# Shaping a nanobody against a YlxR family protein

Our target is a YlxR family protein from Actinomycetes, and the sequence shown may be just one domain of it. The site combines a helical surface rich in acidic and hydrophobic side chains with neighboring strands and arginine-bearing loops.

Here is the target: MPGHRDQQTDATDGAGPIRTCVGCRRRDSDSRLLRIVHDPGSAALVPDPRRRAHGRGAWVHRDERCITTALDRRALTRSLRIAGAVSQDAVAEVLGALRLERENKERTSNDEHTVKLER

And here is the starting nanobody: EVQLVESGGGLVQTGDSLRLSCAASGSGHPILIMAWFRQAPGKQRELVARVFSRGSANYADFAKVRFTISRDTAKQTVYLQMSSLRPEDTAVYYCAVTTIYGTYWGQGTQVTVSS

Every structure and binding outcome you will meet is computed, not measured. Numbering runs sequentially along each chain, with no antibody scheme. Edits are always to the binder, and each design is compared with the reference, the best design so far, beginning with the starting nanobody.

## 1. Tyr104Arg

Tyr104Arg, in CDR3, is disfavored by the calculation. The tyrosine only grazes target Arg50, yet with arginine the model cannot place the binder reliably. Putting one positive charge near another may be the trouble.

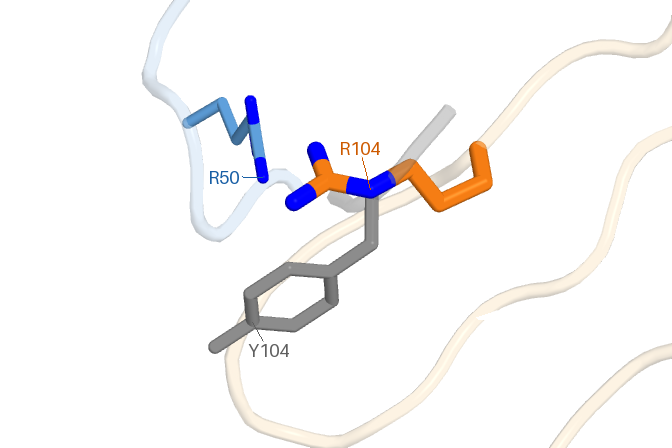
Tyr104Arg beside target Arg50, with the old side chain in gray, the new one in orange and the target in blue. Here and below, any dashes link polar atoms that lie close in one sampled model; some don't hold up in repeat predictions, and the text doesn't count them.

## 2. Asn58Thr

Asn58Thr, in CDR2, is expected to reduce affinity. The asparagine rests against target Ser42 and hydrogen-bonds to it, whereas the variant has no dependable binding mode. Threonine is polar too, but perhaps too short to reach a partner.

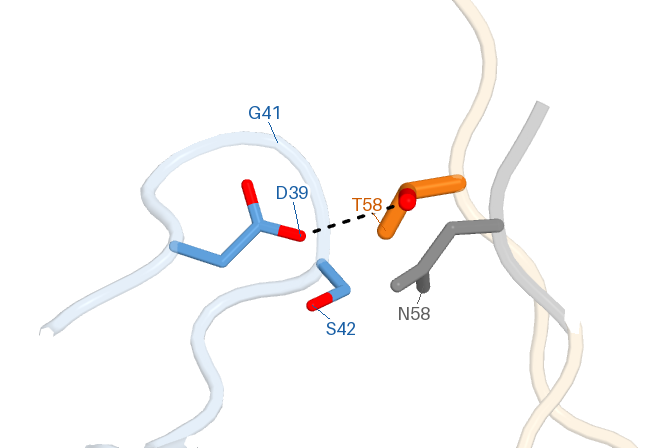
Asn58Thr with target Asp39, Gly41 and Ser42.

## 3. His29Arg+Thr103Trp

His29Arg+Thr103Trp gives a poorer predicted binder. In the reference, His29 of CDR1 touches and hydrogen-bonds to target Glu101, while Thr103 of CDR3 makes a backbone hydrogen bond to target Arg50. Both replacements are bulkier and the complex becomes uncertain, but we cannot say which is responsible.

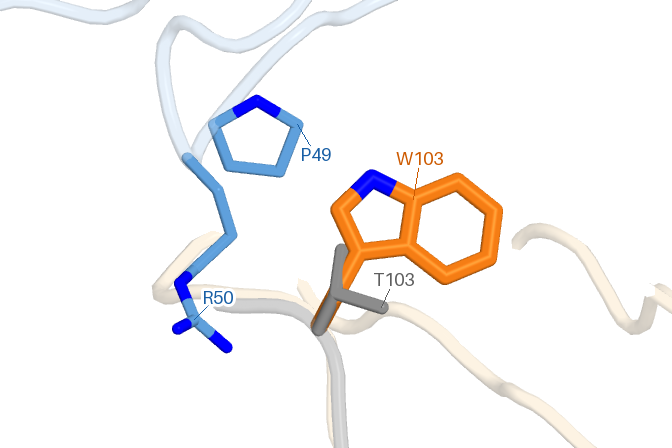
Thr103Trp with target Pro49 and Arg50.

## 4. Phe52Met

Phe52Met, in CDR2, is predicted to be harmful. The phenyl ring lies against target Val46 and Ala90, and without it the model finds no convincing fit. Methionine keeps the hydrophobic character, which suggests that the ring's flat, rigid shape matters as well.

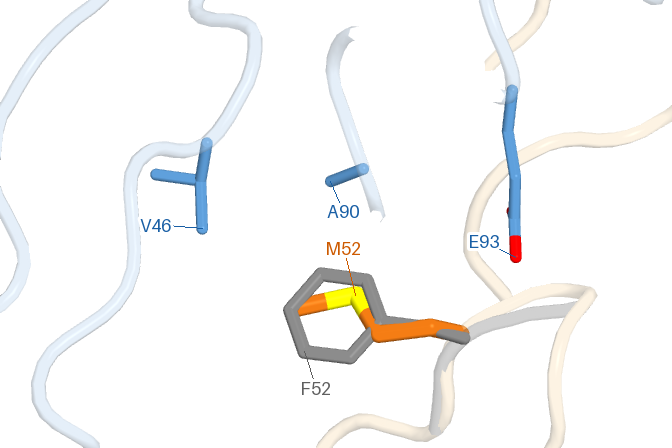
Phe52Met, with the variant overlaid on the earlier pose, near target Val46, Ala90 and Glu93.

## 5. Pro30Phe+Ser53Lys

The calculation disfavors Pro30Phe+Ser53Lys. Pro30 of CDR1 nestles against target Ala97, Leu100 and Glu101, and Ser53 of CDR2 hydrogen-bonds to Glu93 on the same helix. The variant's placement is unreliable. Lysine could suit a glutamate, so crowding or a loosened CDR1 is one possibility, though neither edit is tested alone.

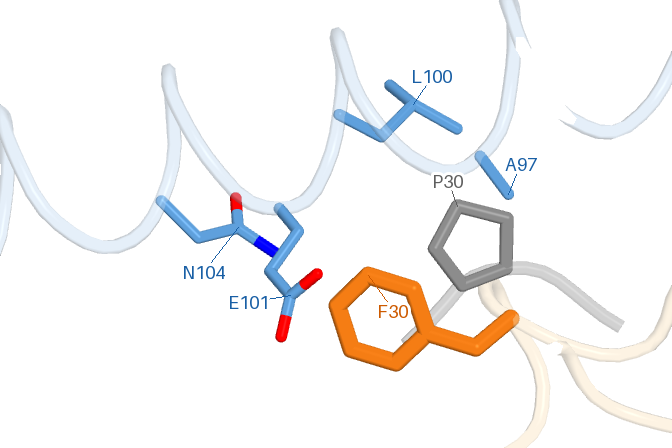
Pro30Phe with target Ala97, Leu100 and Glu101.

## 6. Ser53His+Arg54Asp

With Ser53His+Arg54Asp, both in CDR2, we expect reduced affinity. The original residues converge on target Glu93, the serine through a hydrogen bond and the arginine through packing, a backbone hydrogen bond and a salt bridge. No trustworthy complex emerges after the change. Aspartate could be repelled by Glu93, and the histidine may contribute too.

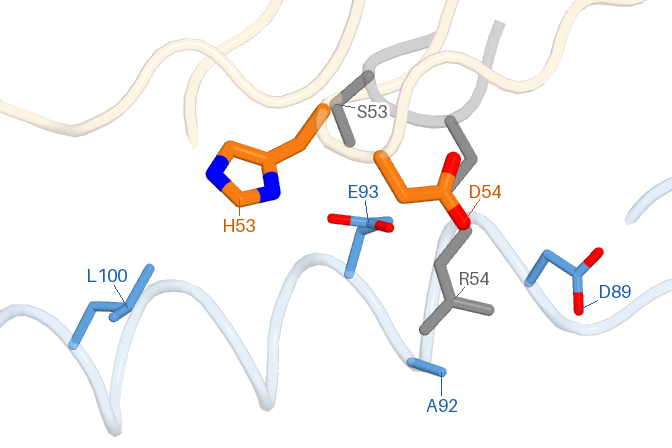
Ser53His+Arg54Asp with target Asp89, Glu93 and Leu100.

## 7. Arg54Tyr

Arg54Tyr is also a poorer predicted binder. Tyrosine is large enough to pack, but cannot reproduce the salt bridge to target Glu93, and the binder's position is left in doubt. Because this edit stands alone, it argues more directly for a positive charge facing the acidic helix.

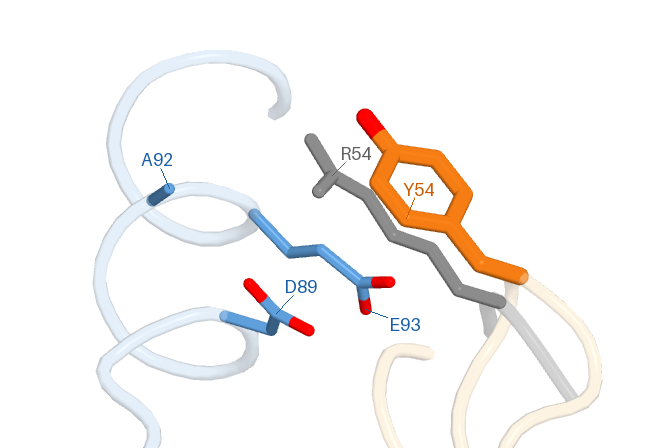
Arg54Tyr with target Asp89, Ala92 and Glu93.

## 8. Asn58Glu

Asn58Glu is predicted to harm binding. The contact with target Ser42 gives way to a complex the model cannot resolve. Glutamate has more reach than asparagine, but it cannot donate a side-chain hydrogen bond, and its charge may sit badly near target Asp39.

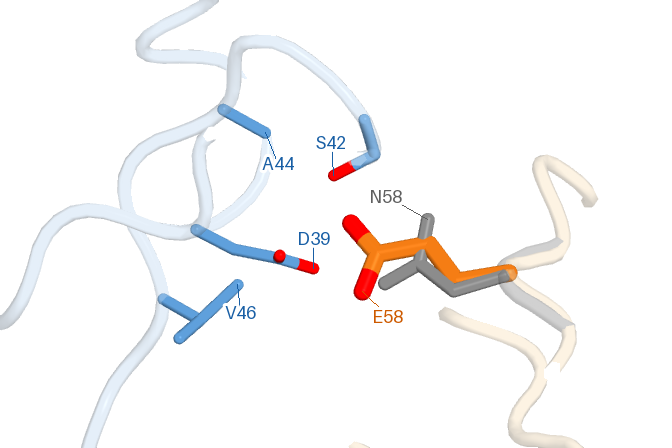
Asn58Glu, with the variant overlaid on the earlier pose, near target Asp39, Ser42, Ala44 and Val46.

## 9. Ile33Ser+Ile100Asp

Ile33Ser+Ile100Asp is expected to reduce affinity. Ile33 of CDR1 leans on target Pro47. Ile100 of CDR3 covers target Val94 and Leu98, and forms a backbone hydrogen bond with Arg62. With both made polar, no clear binding mode remains, plausibly because hydrophobic packing is lost at one or both places.

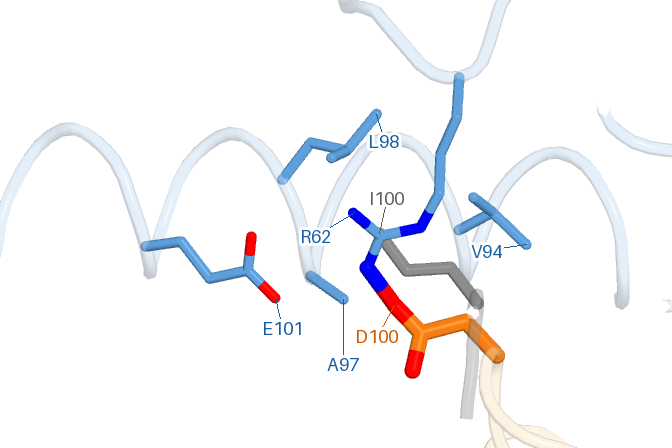
Ile100Asp with target Arg62, Val94 and Leu98.

## 10. Tyr101Glu+Thr103Tyr

Tyr101Glu+Thr103Tyr, both in CDR3, is disfavored by the calculation. Tyr101 lies along target Arg62, Thr103 holds its backbone bond to target Arg50, and the variant cannot be positioned with any certainty. A glutamate might pair with Arg62, but target Glu101 is also close. Losing one ring and adding another could each do damage.

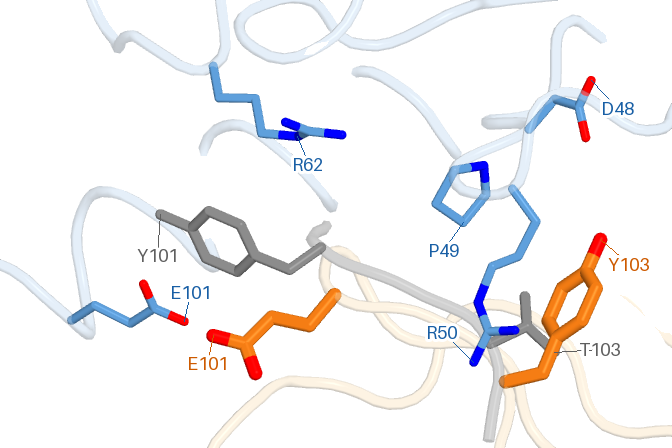
Tyr101Glu+Thr103Tyr with target Pro49, Arg50, Arg62 and Glu101.

## 11. Ile33Thr

Ile33Thr yields a poorer predicted binder. Threonine branches as isoleucine does, but is smaller and carries a hydroxyl, and the modelled complex becomes doubtful. The contact with target Pro47 seems to need more nonpolar surface than threonine offers.

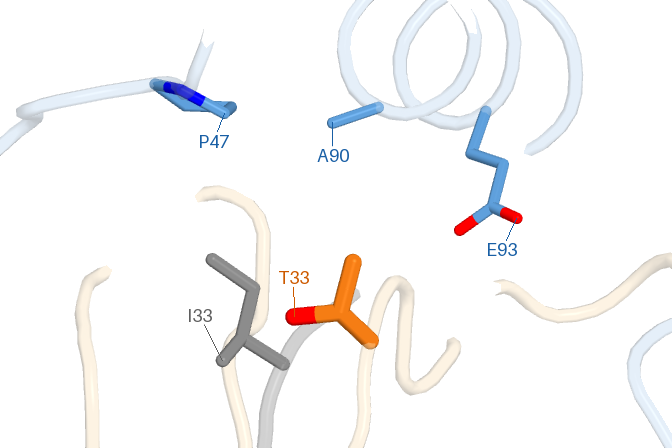
Ile33Thr with target Pro47, Ala90 and Glu93.

## 12. Tyr104Trp

Tyr104Trp is favored by the calculation. Where tyrosine brushes target Arg50, tryptophan makes no lasting contact with the target, so the contacts do not explain the gain. The larger ring might support CDR3 from within the nanobody. We carry it forward as the new reference.

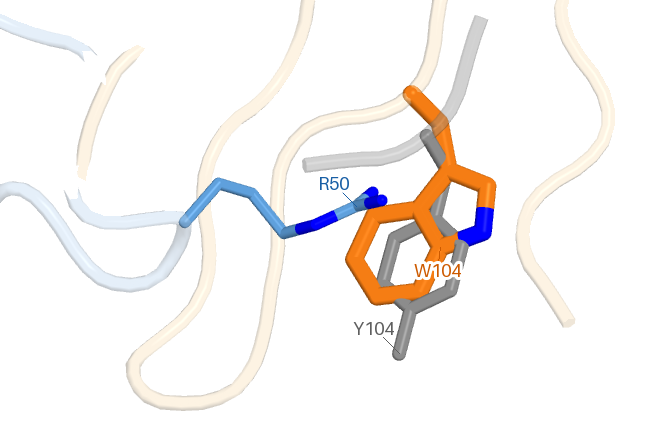
Tyr104Trp with target Arg50.

## 13. Ile100Gly+Thr103Lys

Ile100Gly+Thr103Lys is predicted to be very harmful. In the new reference, Ile100 packs against target Arg62, Val94 and Leu98 and keeps its backbone bond, while Thr103 only skims target Pro49 and Arg50. The variant has no credible placement. Glycine strips away the packing and lysine brings positive charge toward an arginine, so either could be at fault.

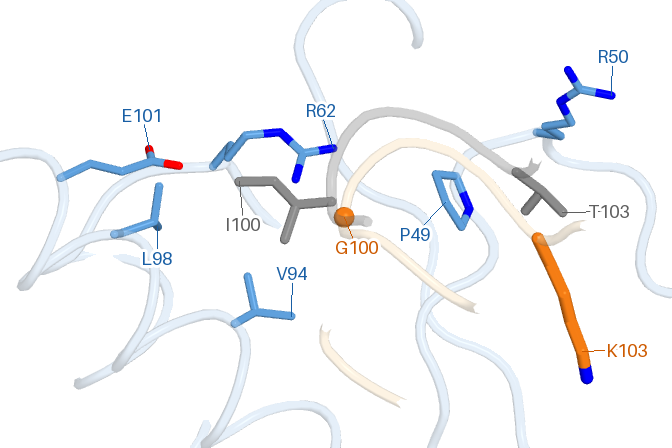
Ile100Gly+Thr103Lys with target Pro49, Arg50, Arg62, Val94 and Leu98.

## 14. Tyr101Gly

Tyr101Gly is expected to reduce affinity sharply. It removes the ring that lies against target Arg62, and the model no longer settles on a complex. Aromatic rings are good partners for arginine, and glycine may also leave CDR3 too flexible.

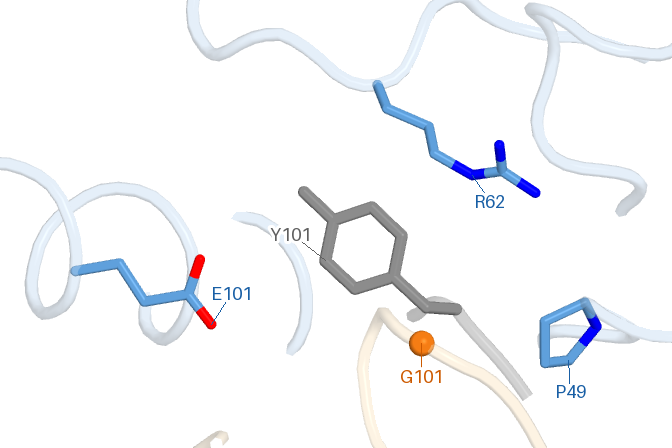
Tyr101Gly with target Pro49, Arg62 and Glu101.

## 15. Gly102Asp

Gly102Asp, in CDR3, is expected to enhance affinity. Glycine hardly reaches target Pro49 and Arg50, whereas aspartate presses against that arginine and forms a salt bridge with it. Next door, binder Tyr101 gains a hydrogen bond to target Glu101. Supplying the complementary charge is the likely benefit, and this becomes the reference.

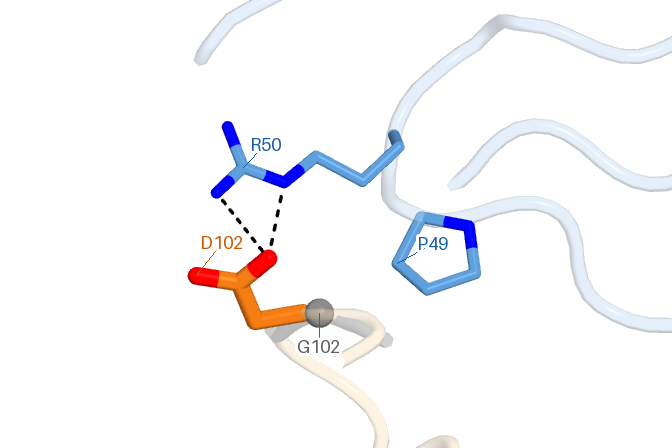
Gly102Asp with target Pro49 and Arg50.

## 16. Leu32Ile+Ser53Arg

Leu32Ile+Ser53Arg is a far better predicted binder. In CDR1, residue 32 packs against target Glu93 both before and after. In CDR2, the serine's hydrogen bonds to Glu93 give way to a salt bridge, and the arginine also reaches target Leu100. Binder Phe52 and Ser56 pick up contacts with target Asp89, while Asn58 loses its packing against Ser42 and Tyr101 its bond to Glu101.

Arginine's charge and length seem well suited to this helix, but the gain belongs to the pair. Remember that lysine here, with a different companion edit, is disfavored. Both edits join the reference.

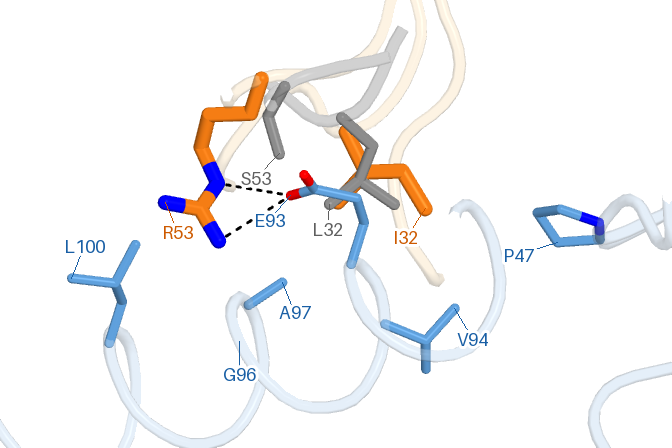
Leu32Ile+Ser53Arg with target Glu93, Val94 and Leu100.

## 17. Ile33Leu

Ile33Leu is strongly disfavored by the calculation. Isoleucine sits on target Pro47, but leucine ends up against target Gly96 and Leu100, with the binder in a different pose. Only a methyl group has moved, so this position appears to depend on shape as well as hydrophobicity.

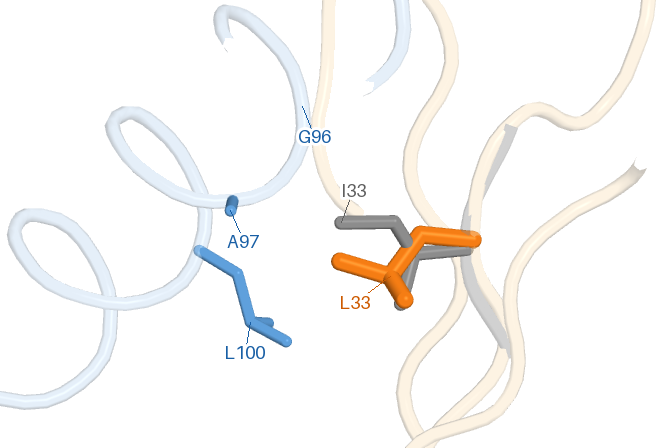
Ile33Leu, with the old binder overlaid on the new pose, near target Gly96, Ala97 and Leu100.

## 18. Asn58Gln+Thr103Ser

Asn58Gln+Thr103Ser is predicted to be helpful. By now Asn58 only brushes target Ser42, Ala44 and Ser87, and the longer glutamine hydrogen-bonds to Ser87. Ser103 restores the backbone bond to target Arg50 that threonine has let slip. Binder Ile32 gains packing against Val94, while Arg54 loses its backbone bond to Glu93 and Ser56 its bond to Asp89.

Glutamine offers reach without glutamate's charge, and serine may let CDR3 sit closer, though we cannot divide the credit. Both are kept.

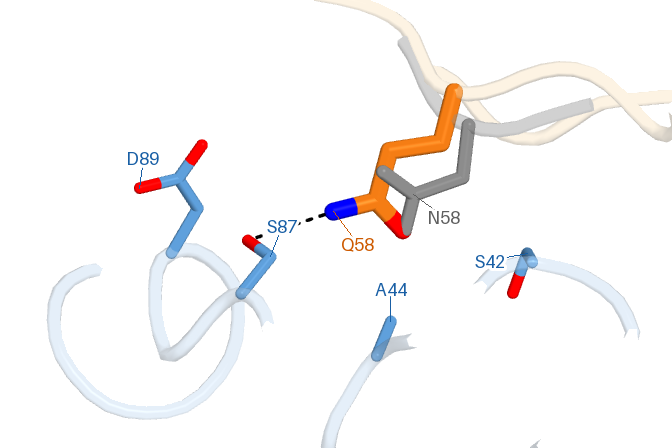
Asn58Gln with target Ser42, Ala44, Ser87 and Asp89.

## What this target wants

The best design is the one we have just reached, Leu32Ile+Ser53Arg+Asn58Gln+Gly102Asp+Thr103Ser+Tyr104Trp. It is a far better predicted binder than the start, and its interface is modelled with confidence.

Here is its sequence: EVQLVESGGGLVQTGDSLRLSCAASGSGHPIIIMAWFRQAPGKQRELVARVFRRGSAQYADFAKVRFTISRDTAKQTVYLQMSSLRPEDTAVYYCAVTTIYDSWWGQGTQVTVSS

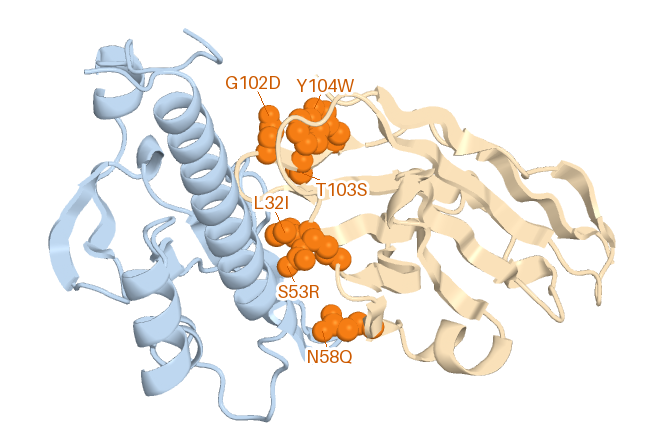
The whole final complex, with the target in pale blue, the binder in pale orange and the side chains that differ from the start as orange spheres.

The predictions favor well-fitted nonpolar side chains on the binder: Ile33 on target Pro47, Phe52 by Ala90, Ile100 on Val94 and Leu98, and Tyr101 along Arg62. Binder Pro30 and Ile32 add packing against the helix, and His29 and Tyr101 hydrogen-bond to its Glu101.

Around these, the calculation favors complementary charge. Binder Asp102 pairs with target Arg50, and the binder's own Arg50, never edited, pairs with target Asp39. Arginines at 53 and 54 face the acidic helix, although in the final model they pack against Leu100 and Glu93 without their earlier salt bridges. The favored design also has a neutral amide at 58, a small residue at 103 and tryptophan at 104.

The predictions argue against reshaping Ile33, removing the rings at 52 or 101, replacing Arg54, or putting threonine or glutamate at 58. They also discourage positive charge near target Arg50 and, on the evidence of paired edits only, bulk at 103 or loss of the hydrophobic side chain at 100.